# Editing a minibinder against a bacterial DUF4258 protein

Target, a bacterial DUF4258 domain-containing protein: MGSPEYVLTQHAREVLEKRGIPLEWIERALAFPETVEKDRVDPSLEHRLVRIPERGKVLRVVVNPKPHPMRVVTVFLDQRVVL

Starting binder, 94 residues: SRLPRRYRRAIRLFRRVVARQDSPEVRRAARAFVRRVAEGMAADEAYDALSPEDRKHFGEVHGSFFDEAQRDPDLPPGITAFQAGRLLARALRQ

Predicted complex (target, then binder):
Amino acid sequence: MGSPEYVLTQHAREVLEKRGIPLEWIERALAFPETVEKDRVDPSLEHRLVRIPERGKVLRVVVNPKPHPMRVVTVFLDQRVVL
Amino acid sequence: SRLPRRYRRAIRLFRRVVARQDSPEVRRAARAFVRRVAEGMAADEAYDALSPEDRKHFGEVHGSFFDEAQRDPDLPPGITAFQAGRLLARALRQ
């Protein structure tokens, strides 16, 4: 299985560490998102969403897909979304 | 383009989170981020361009914003301090 090439921004790395988000969840969202939304404020960004059954929540990965590798800008478990 | 009420509420939350710290360092960090996105930088580039001290303080703003936004049903799902800061930058130009 080949994950898309990506880098984490410094902010994204800080969030992963602080909130205990494993890279495997990020990679799941990047490779097999259940939903992709355009960012409503920054058209260069998109949000890739995937359910995380382990936590009963949705992971939202904010990414800039234009650079190569693409840049993961931030991530969080979004308690307000149900897929 | 006129902002929906939910996005105007996001700007107010951003300002409130910054003000509540009562900290010149936090205000400086927030202003630095907002200025960079107002000049056209992407949010991640704007964050990375901050000094280490400003990144620390803006990171704390981002975390506080996220925690409050998750409890506020009148804000858009997935709204971030990056988005709120950009919205503020746009509002200041008008």

The target's site spans helical residues including His11, Glu14, Lys18 and Arg19, strand residues including Arg71, Val73, Thr74 and Phe76, and loops around Val41 and Arg80. All structures and binding effects here are computed and would need experimental confirmation.

Each round modifies the working design, the best so far, and is compared with it. Edited residues belong to the binder, and the residues they touch belong to the target.

## The central patch and flanking loops

Q: Tyr7 grazes Arg40, Tyr47 contacts His11 and hydrogen-bonds to Glu14, and Thr80 rests on Phe76. Is weaker binding predicted with Y7F, Y47F and T80D?

A: Yes, much weaker binding is predicted. Phe7 meets Arg40 and Phe47 keeps His11, but the Glu14 bond disappears. That loss may matter, as may placing charged Asp80 against the target's nonpolar Phe76.

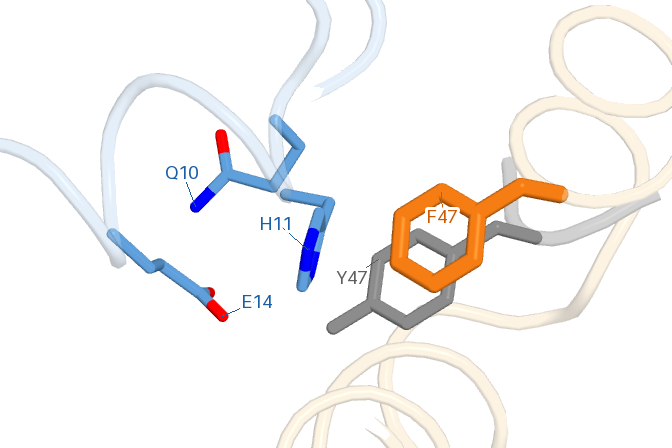
Y47F beside target Gln10, His11 and Glu14, with the old side chain gray, the new one orange and target residues blue. Dashes in these pictures mark polar contacts in a single prediction; the text follows the consensus of the predictions, so the two can differ.

Q: Phe82 sits against His11, Val73 and Thr74; Arg86 touches Val41 and salt-bridges Asp42; Arg90 bonds to Val41's backbone. Do F82R, R86Y and R90K cost any predicted binding?

A: Yes, a large loss is predicted, with no reliable docking arrangement. Burying arginine's charge where a ring fitted is one plausible cause.

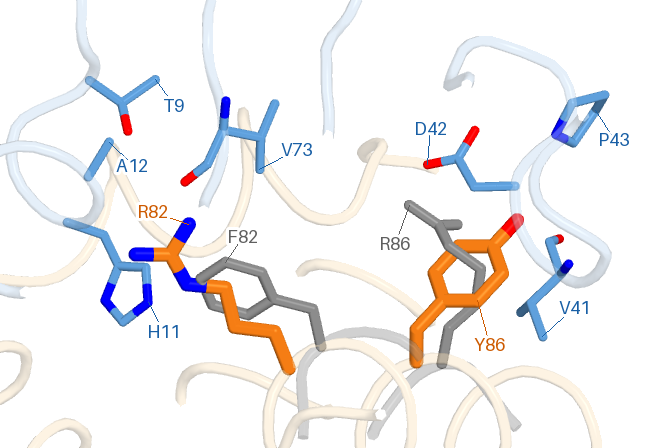
F82R and R86Y, overlaid on the earlier pose, near target His11, Val41, Asp42 and Val73.

Q: Gln70 bonds to Gln79's backbone, Leu75's backbone bonds to Arg80, and Gln83 touches Val41 and bonds to Asp39. How would you characterise the impact of Q70E, L75A and Q83D?

A: The modelled complex is greatly destabilised, and its geometry becomes uncertain. Asp83 would plausibly repel the target's Asp39.

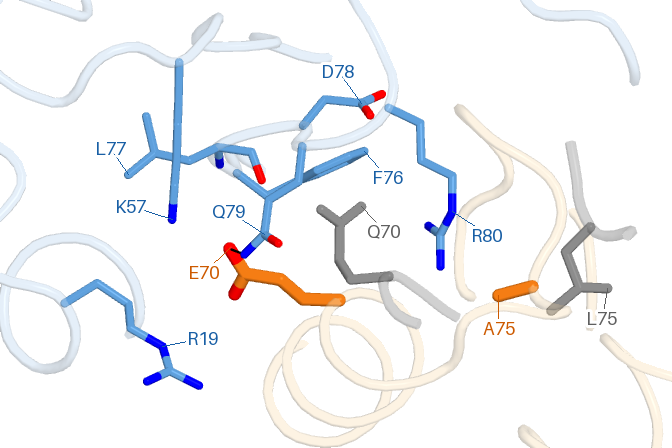
Q70E and L75A near target Asp78, Gln79 and Arg80.

Q: Arg36 has no lasting target contact, while Gln83 and Arg90 hold the Asp39–Val41 loop. True or false: R36L, Q83E and R90E would cost predicted binding.

A: True, predicted binding falls sharply, leaving no dependable pose. Two new acids near the target's Asp39 and Asp42 suggest repulsion again.

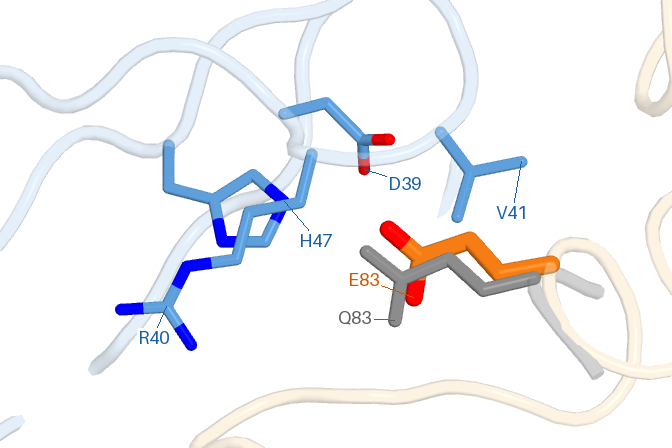
Q83E beside target Asp39, Arg40 and Val41.

Q: Tyr7 grazes Arg40, Pro77 brushes Arg60, Asp78, Arg80 and Val81, and Gly78's backbone bonds to Asp78. Is poorer binding expected with Y7E, P77E and G78E?

A: Yes, far poorer binding is expected, and the binder cannot be placed with confidence. Despite nearby target arginines, replacing proline and glycine may distort the binder's loop and bring acids too near the target's Asp78.

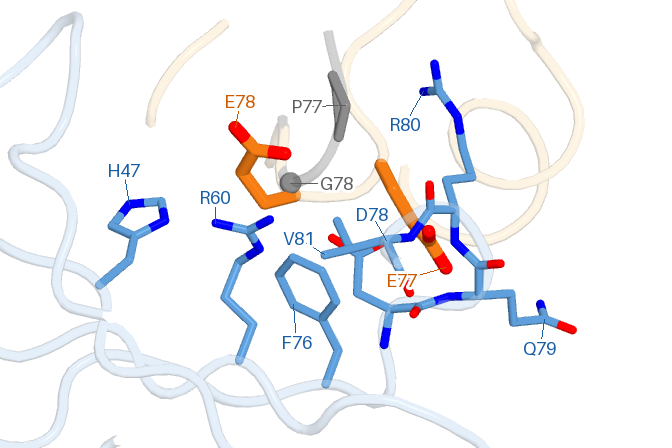
P77E and G78E, overlaid on the earlier pose, near target Arg60, Asp78 and Arg80.

Q: Met41, in a binder loop, makes no persistent target contact. Does M41R cost anything?

A: Yes, predicted binding drops. Arg41 also stays clear of the target, so contacts do not explain this; methionine may support the binder's fold.

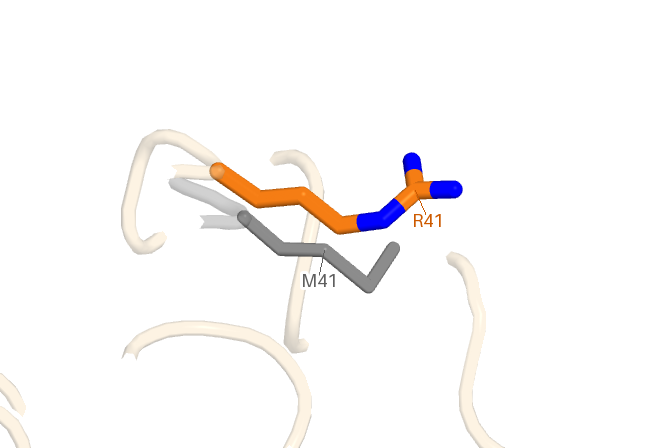
M41R, with no target residue close enough to draw.

## Helices 4 and 5

Q: Phe66 lies against Arg19 and Phe76, Phe82 against His11, Val73 and Thr74, and Arg90 bonds to Val41's backbone. How do F66W, F82M and R90M affect the bound state?

A: It is predicted to be destabilised. Trp66 trades Arg19 for Asp78, Met82 keeps only His11, and Met90 disengages. Thinner central packing and the missing hydrogen bond could both contribute.

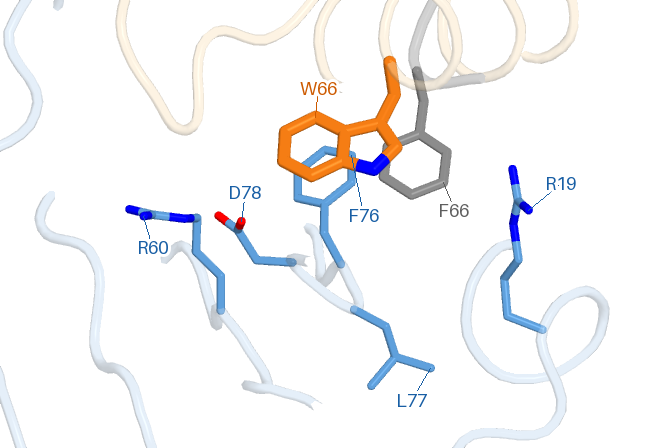
F66W among target Arg19, Phe76 and Asp78.

Q: His62 touches and hydrogen-bonds to His11, Gly63 barely reaches Arg19, and Ala91 has no regular partner. True or false: H62Y, G63D and A91L would cost predicted binding.

A: False; predicted binding improves greatly, and this becomes the working design. Tyr62 rests on His11 and bonds to Thr74, while Asp63 salt-bridges Lys18 and Arg19. Leu91 stays unengaged, and binder Asp67 loses its Arg19 bridge. A longer aromatic reach and complementary charge probably help, though their contributions cannot be separated.

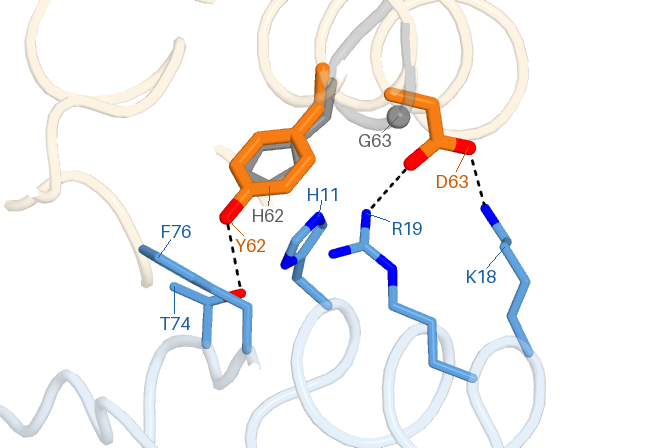
H62Y and G63D near target His11, Lys18, Arg19 and Thr74.

Q: Gln83 bonds to Asp39 and presses against it and Val41. Is weaker binding predicted with Q83N?

A: No, better binding is predicted, and the edit is kept. Asn83 retains the hydrogen bond and Val41 contact without pressing on Asp39, although binder Asp72 loses its backbone bond to Arg80. The shorter amide presumably fits more comfortably while remaining a hydrogen-bond donor, unlike the acids tried earlier.

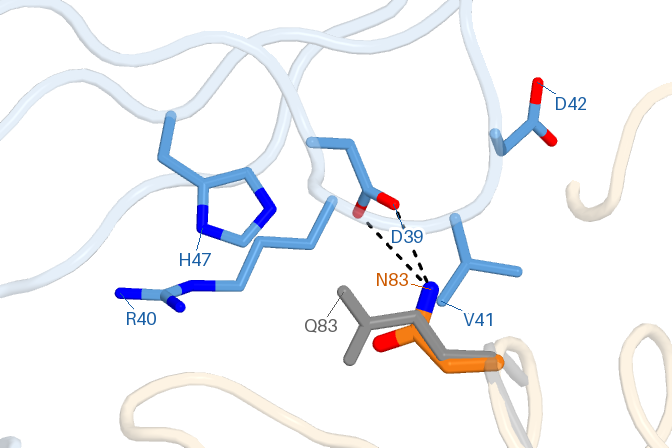
Q83N beside target Asp39 and Val41.

Q: Tyr7 now rests on Arg40 and Val41, Pro77 skims Arg40, Arg60 and Arg80, and Phe82 covers His11, Val73 and Thr74. Do Y7R, P77S and F82T cost predicted binding?

A: Yes, the predicted loss is heavy. Arg7 bonds to Arg40's backbone and Ser77 remains peripheral, but Thr82 loses hold of the target. Threonine is probably too small to fill the ring's space.

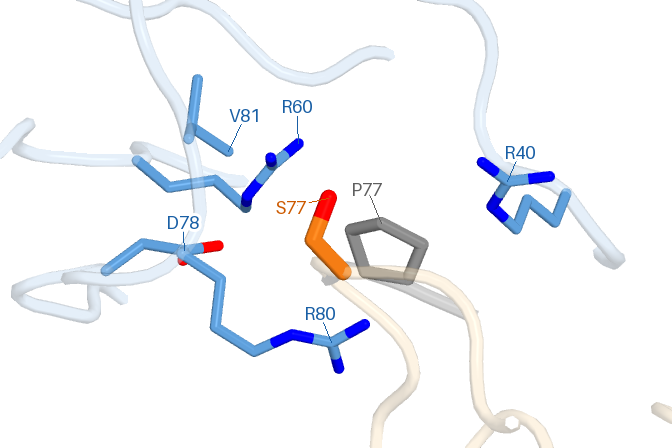
P77S near target Arg40, Arg60 and Arg80.

Q: Phe66 contacts Arg19 and Phe76, Glu68 has no stable partner, and Arg86 touches Val41 and salt-bridges Asp42. How would you characterise F66Q, E68A and R86I?

A: The computed bound state is stabilised, and all three edits carry forward. Gln66 only grazes Phe76, Ala68 stays unengaged, and Ile86 keeps Val41 without the bridge. Elsewhere, binder Gln70 and Asp72 engage Arg80, and Tyr7 bonds to Arg40's backbone. Isoleucine may suit nonpolar valine, but the contacts do not clearly explain the gain.

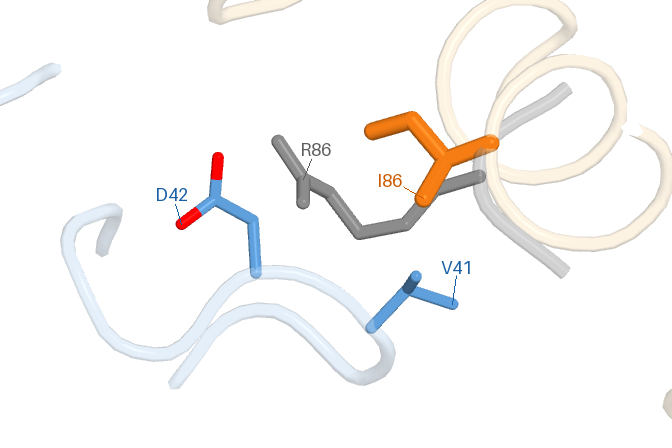
R86I beside target Val41 and Asp42.

## Around His11 and the binder's last loop

Q: Tyr47 lies along Gln10, His11 and Glu14, bonding to the last; Asp72's backbone bonds to Arg80; Phe82 touches His11 and Val73. True or false: Y47L, D72E and F82T would cost predicted binding.

A: True, a large loss is expected. Glu72 preserves the backbone bond, but Leu47 keeps only His11 and Thr82 disengages. Removing both rings likely hollows out the interface's centre.

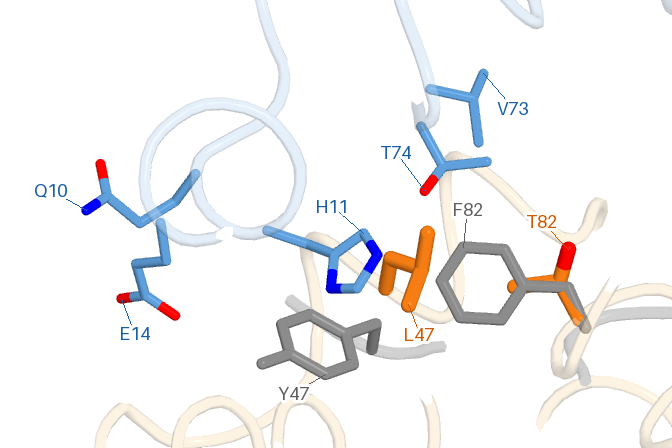
Y47L and F82T near target His11, Glu14 and Val73.

Q: Glu60 has no consistent partner, Asp72's backbone bonds to Arg80, and Pro73 brushes that arginine. Is weaker binding predicted with E60S, D72Q and P73D?

A: No, comparable binding is predicted, and the working design stays. Contacts at these positions are unchanged, probably because Gln72 offers the same backbone and the other side chains contribute little.

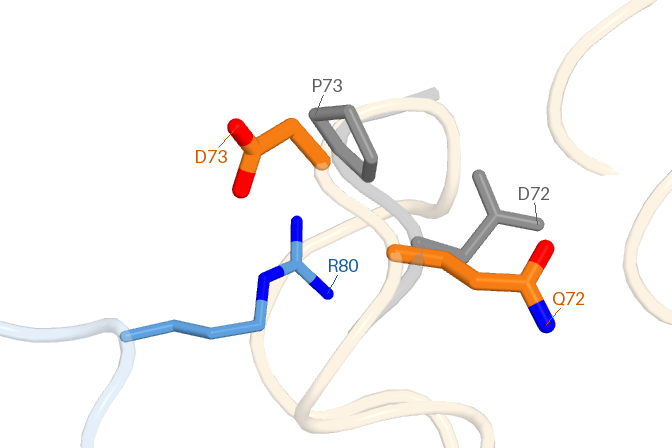
D72Q and P73D beside target Arg80.

Q: Tyr47, Tyr62 and Phe82 surround His11, also reaching Glu14, Thr74 and Val73, respectively. Do Y47S, Y62Q and F82W cost predicted binding?

A: Yes, predicted binding declines. Ser47 disengages, Gln62 bonds to His11 but loses Thr74, and Trp82 keeps only Val73. The patch seems to need well-fitted rings, with extra bulk at one position failing to offset losses at the others.

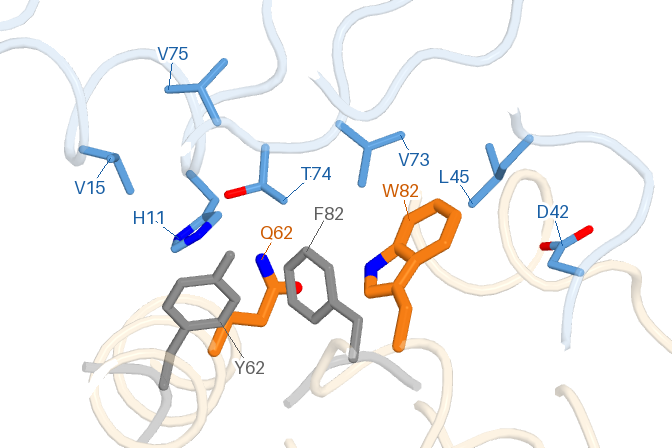
Y62Q and F82W near target His11, Val73 and Thr74.

Q: Gly59 skims Lys18, Ile79 skims Phe76, and Arg90 bonds to Val41's backbone. How do G59F, I79S and R90I affect the bound state?

A: The modelled complex is destabilised. Phe59 gains His11, Glu14, Val15 and Lys18, but Ser79 and Ile90 disengage, and binder Asp63 stops packing against Lys18. The added ring may crowd that pairing, or simply fail to repay the lost hydrogen bond.

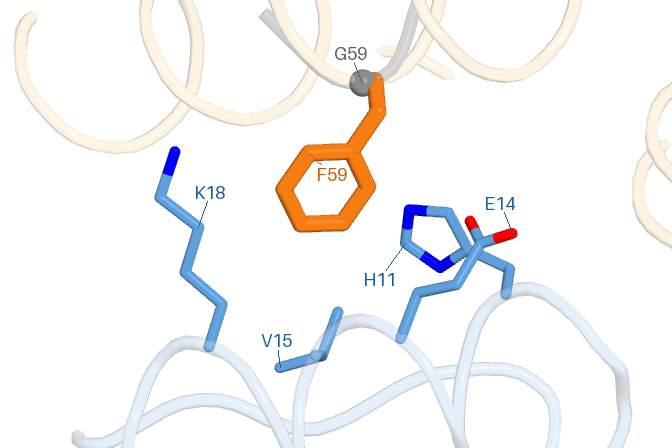
G59F against target His11, Glu14, Val15 and Lys18.

Q: Gly78 lightly touches His47, Arg60, Phe76 and Asp78. True or false: G78T would cost predicted binding.

A: True, weaker binding is predicted. Thr78 gains Arg60, while binder Asp44 loses contact with Thr9. Glycine's small size or flexibility probably suits this loop, consistent with the earlier glutamate variant.

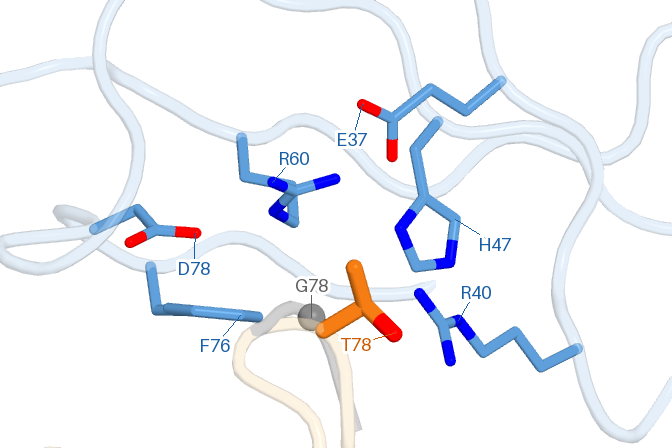
G78T near target His47, Arg60, Phe76 and Asp78.

## What this target wants

The best design comes from round 11 and carries H62Y, G63D, F66Q, E68A, Q83N, R86I and A91L. Its interface is confidently modelled, with predicted binding far better than at the start.

Final binder: SRLPRRYRRAIRLFRRVVARQDSPEVRRAARAFVRRVAEGMAADEAYDALSPEDRKHFGEVYDSFQDAAQRDPDLPPGITAFNAGILLARLLRQ

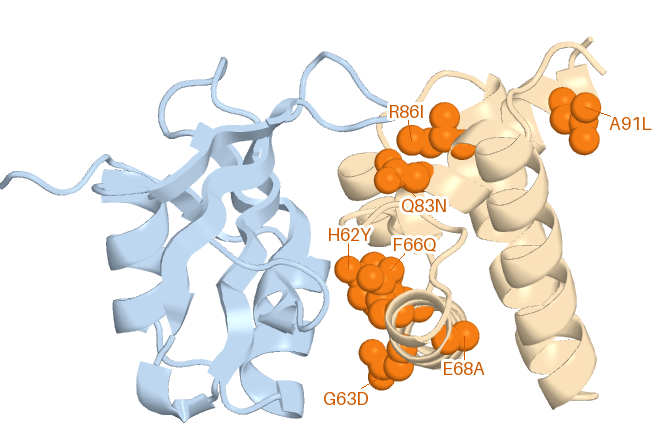
The final complex, with the target pale blue, the binder pale orange and side chains differing from the start as orange spheres.

The predictions favor a cluster of binder rings around the target's His11: Tyr47 bonding to Glu14, Tyr62 bonding to Thr74, and Phe82 packing against Val73. Around this centre, binder acids meet target bases. Asp63 pairs with Lys18 and Arg19, Asp67 again reaches Arg19, and the unedited Asp44 and Asp48 pair with Arg71.

At the target's Asp39–Val41 loop, the favored design offers a short neutral amide at position 83, nonpolar Ile86 and Leu87, and Arg90 as a donor to the backbone. The target's Arg80 is held largely by binder backbone, which appears to leave side chains 72 and 73 some freedom.

The predictions argue against replacing binder Met41 with arginine or enlarging Gly78. On evidence from combined edits only, they also discourage acids at position 83 and replacing Tyr47, Phe82 or Arg90.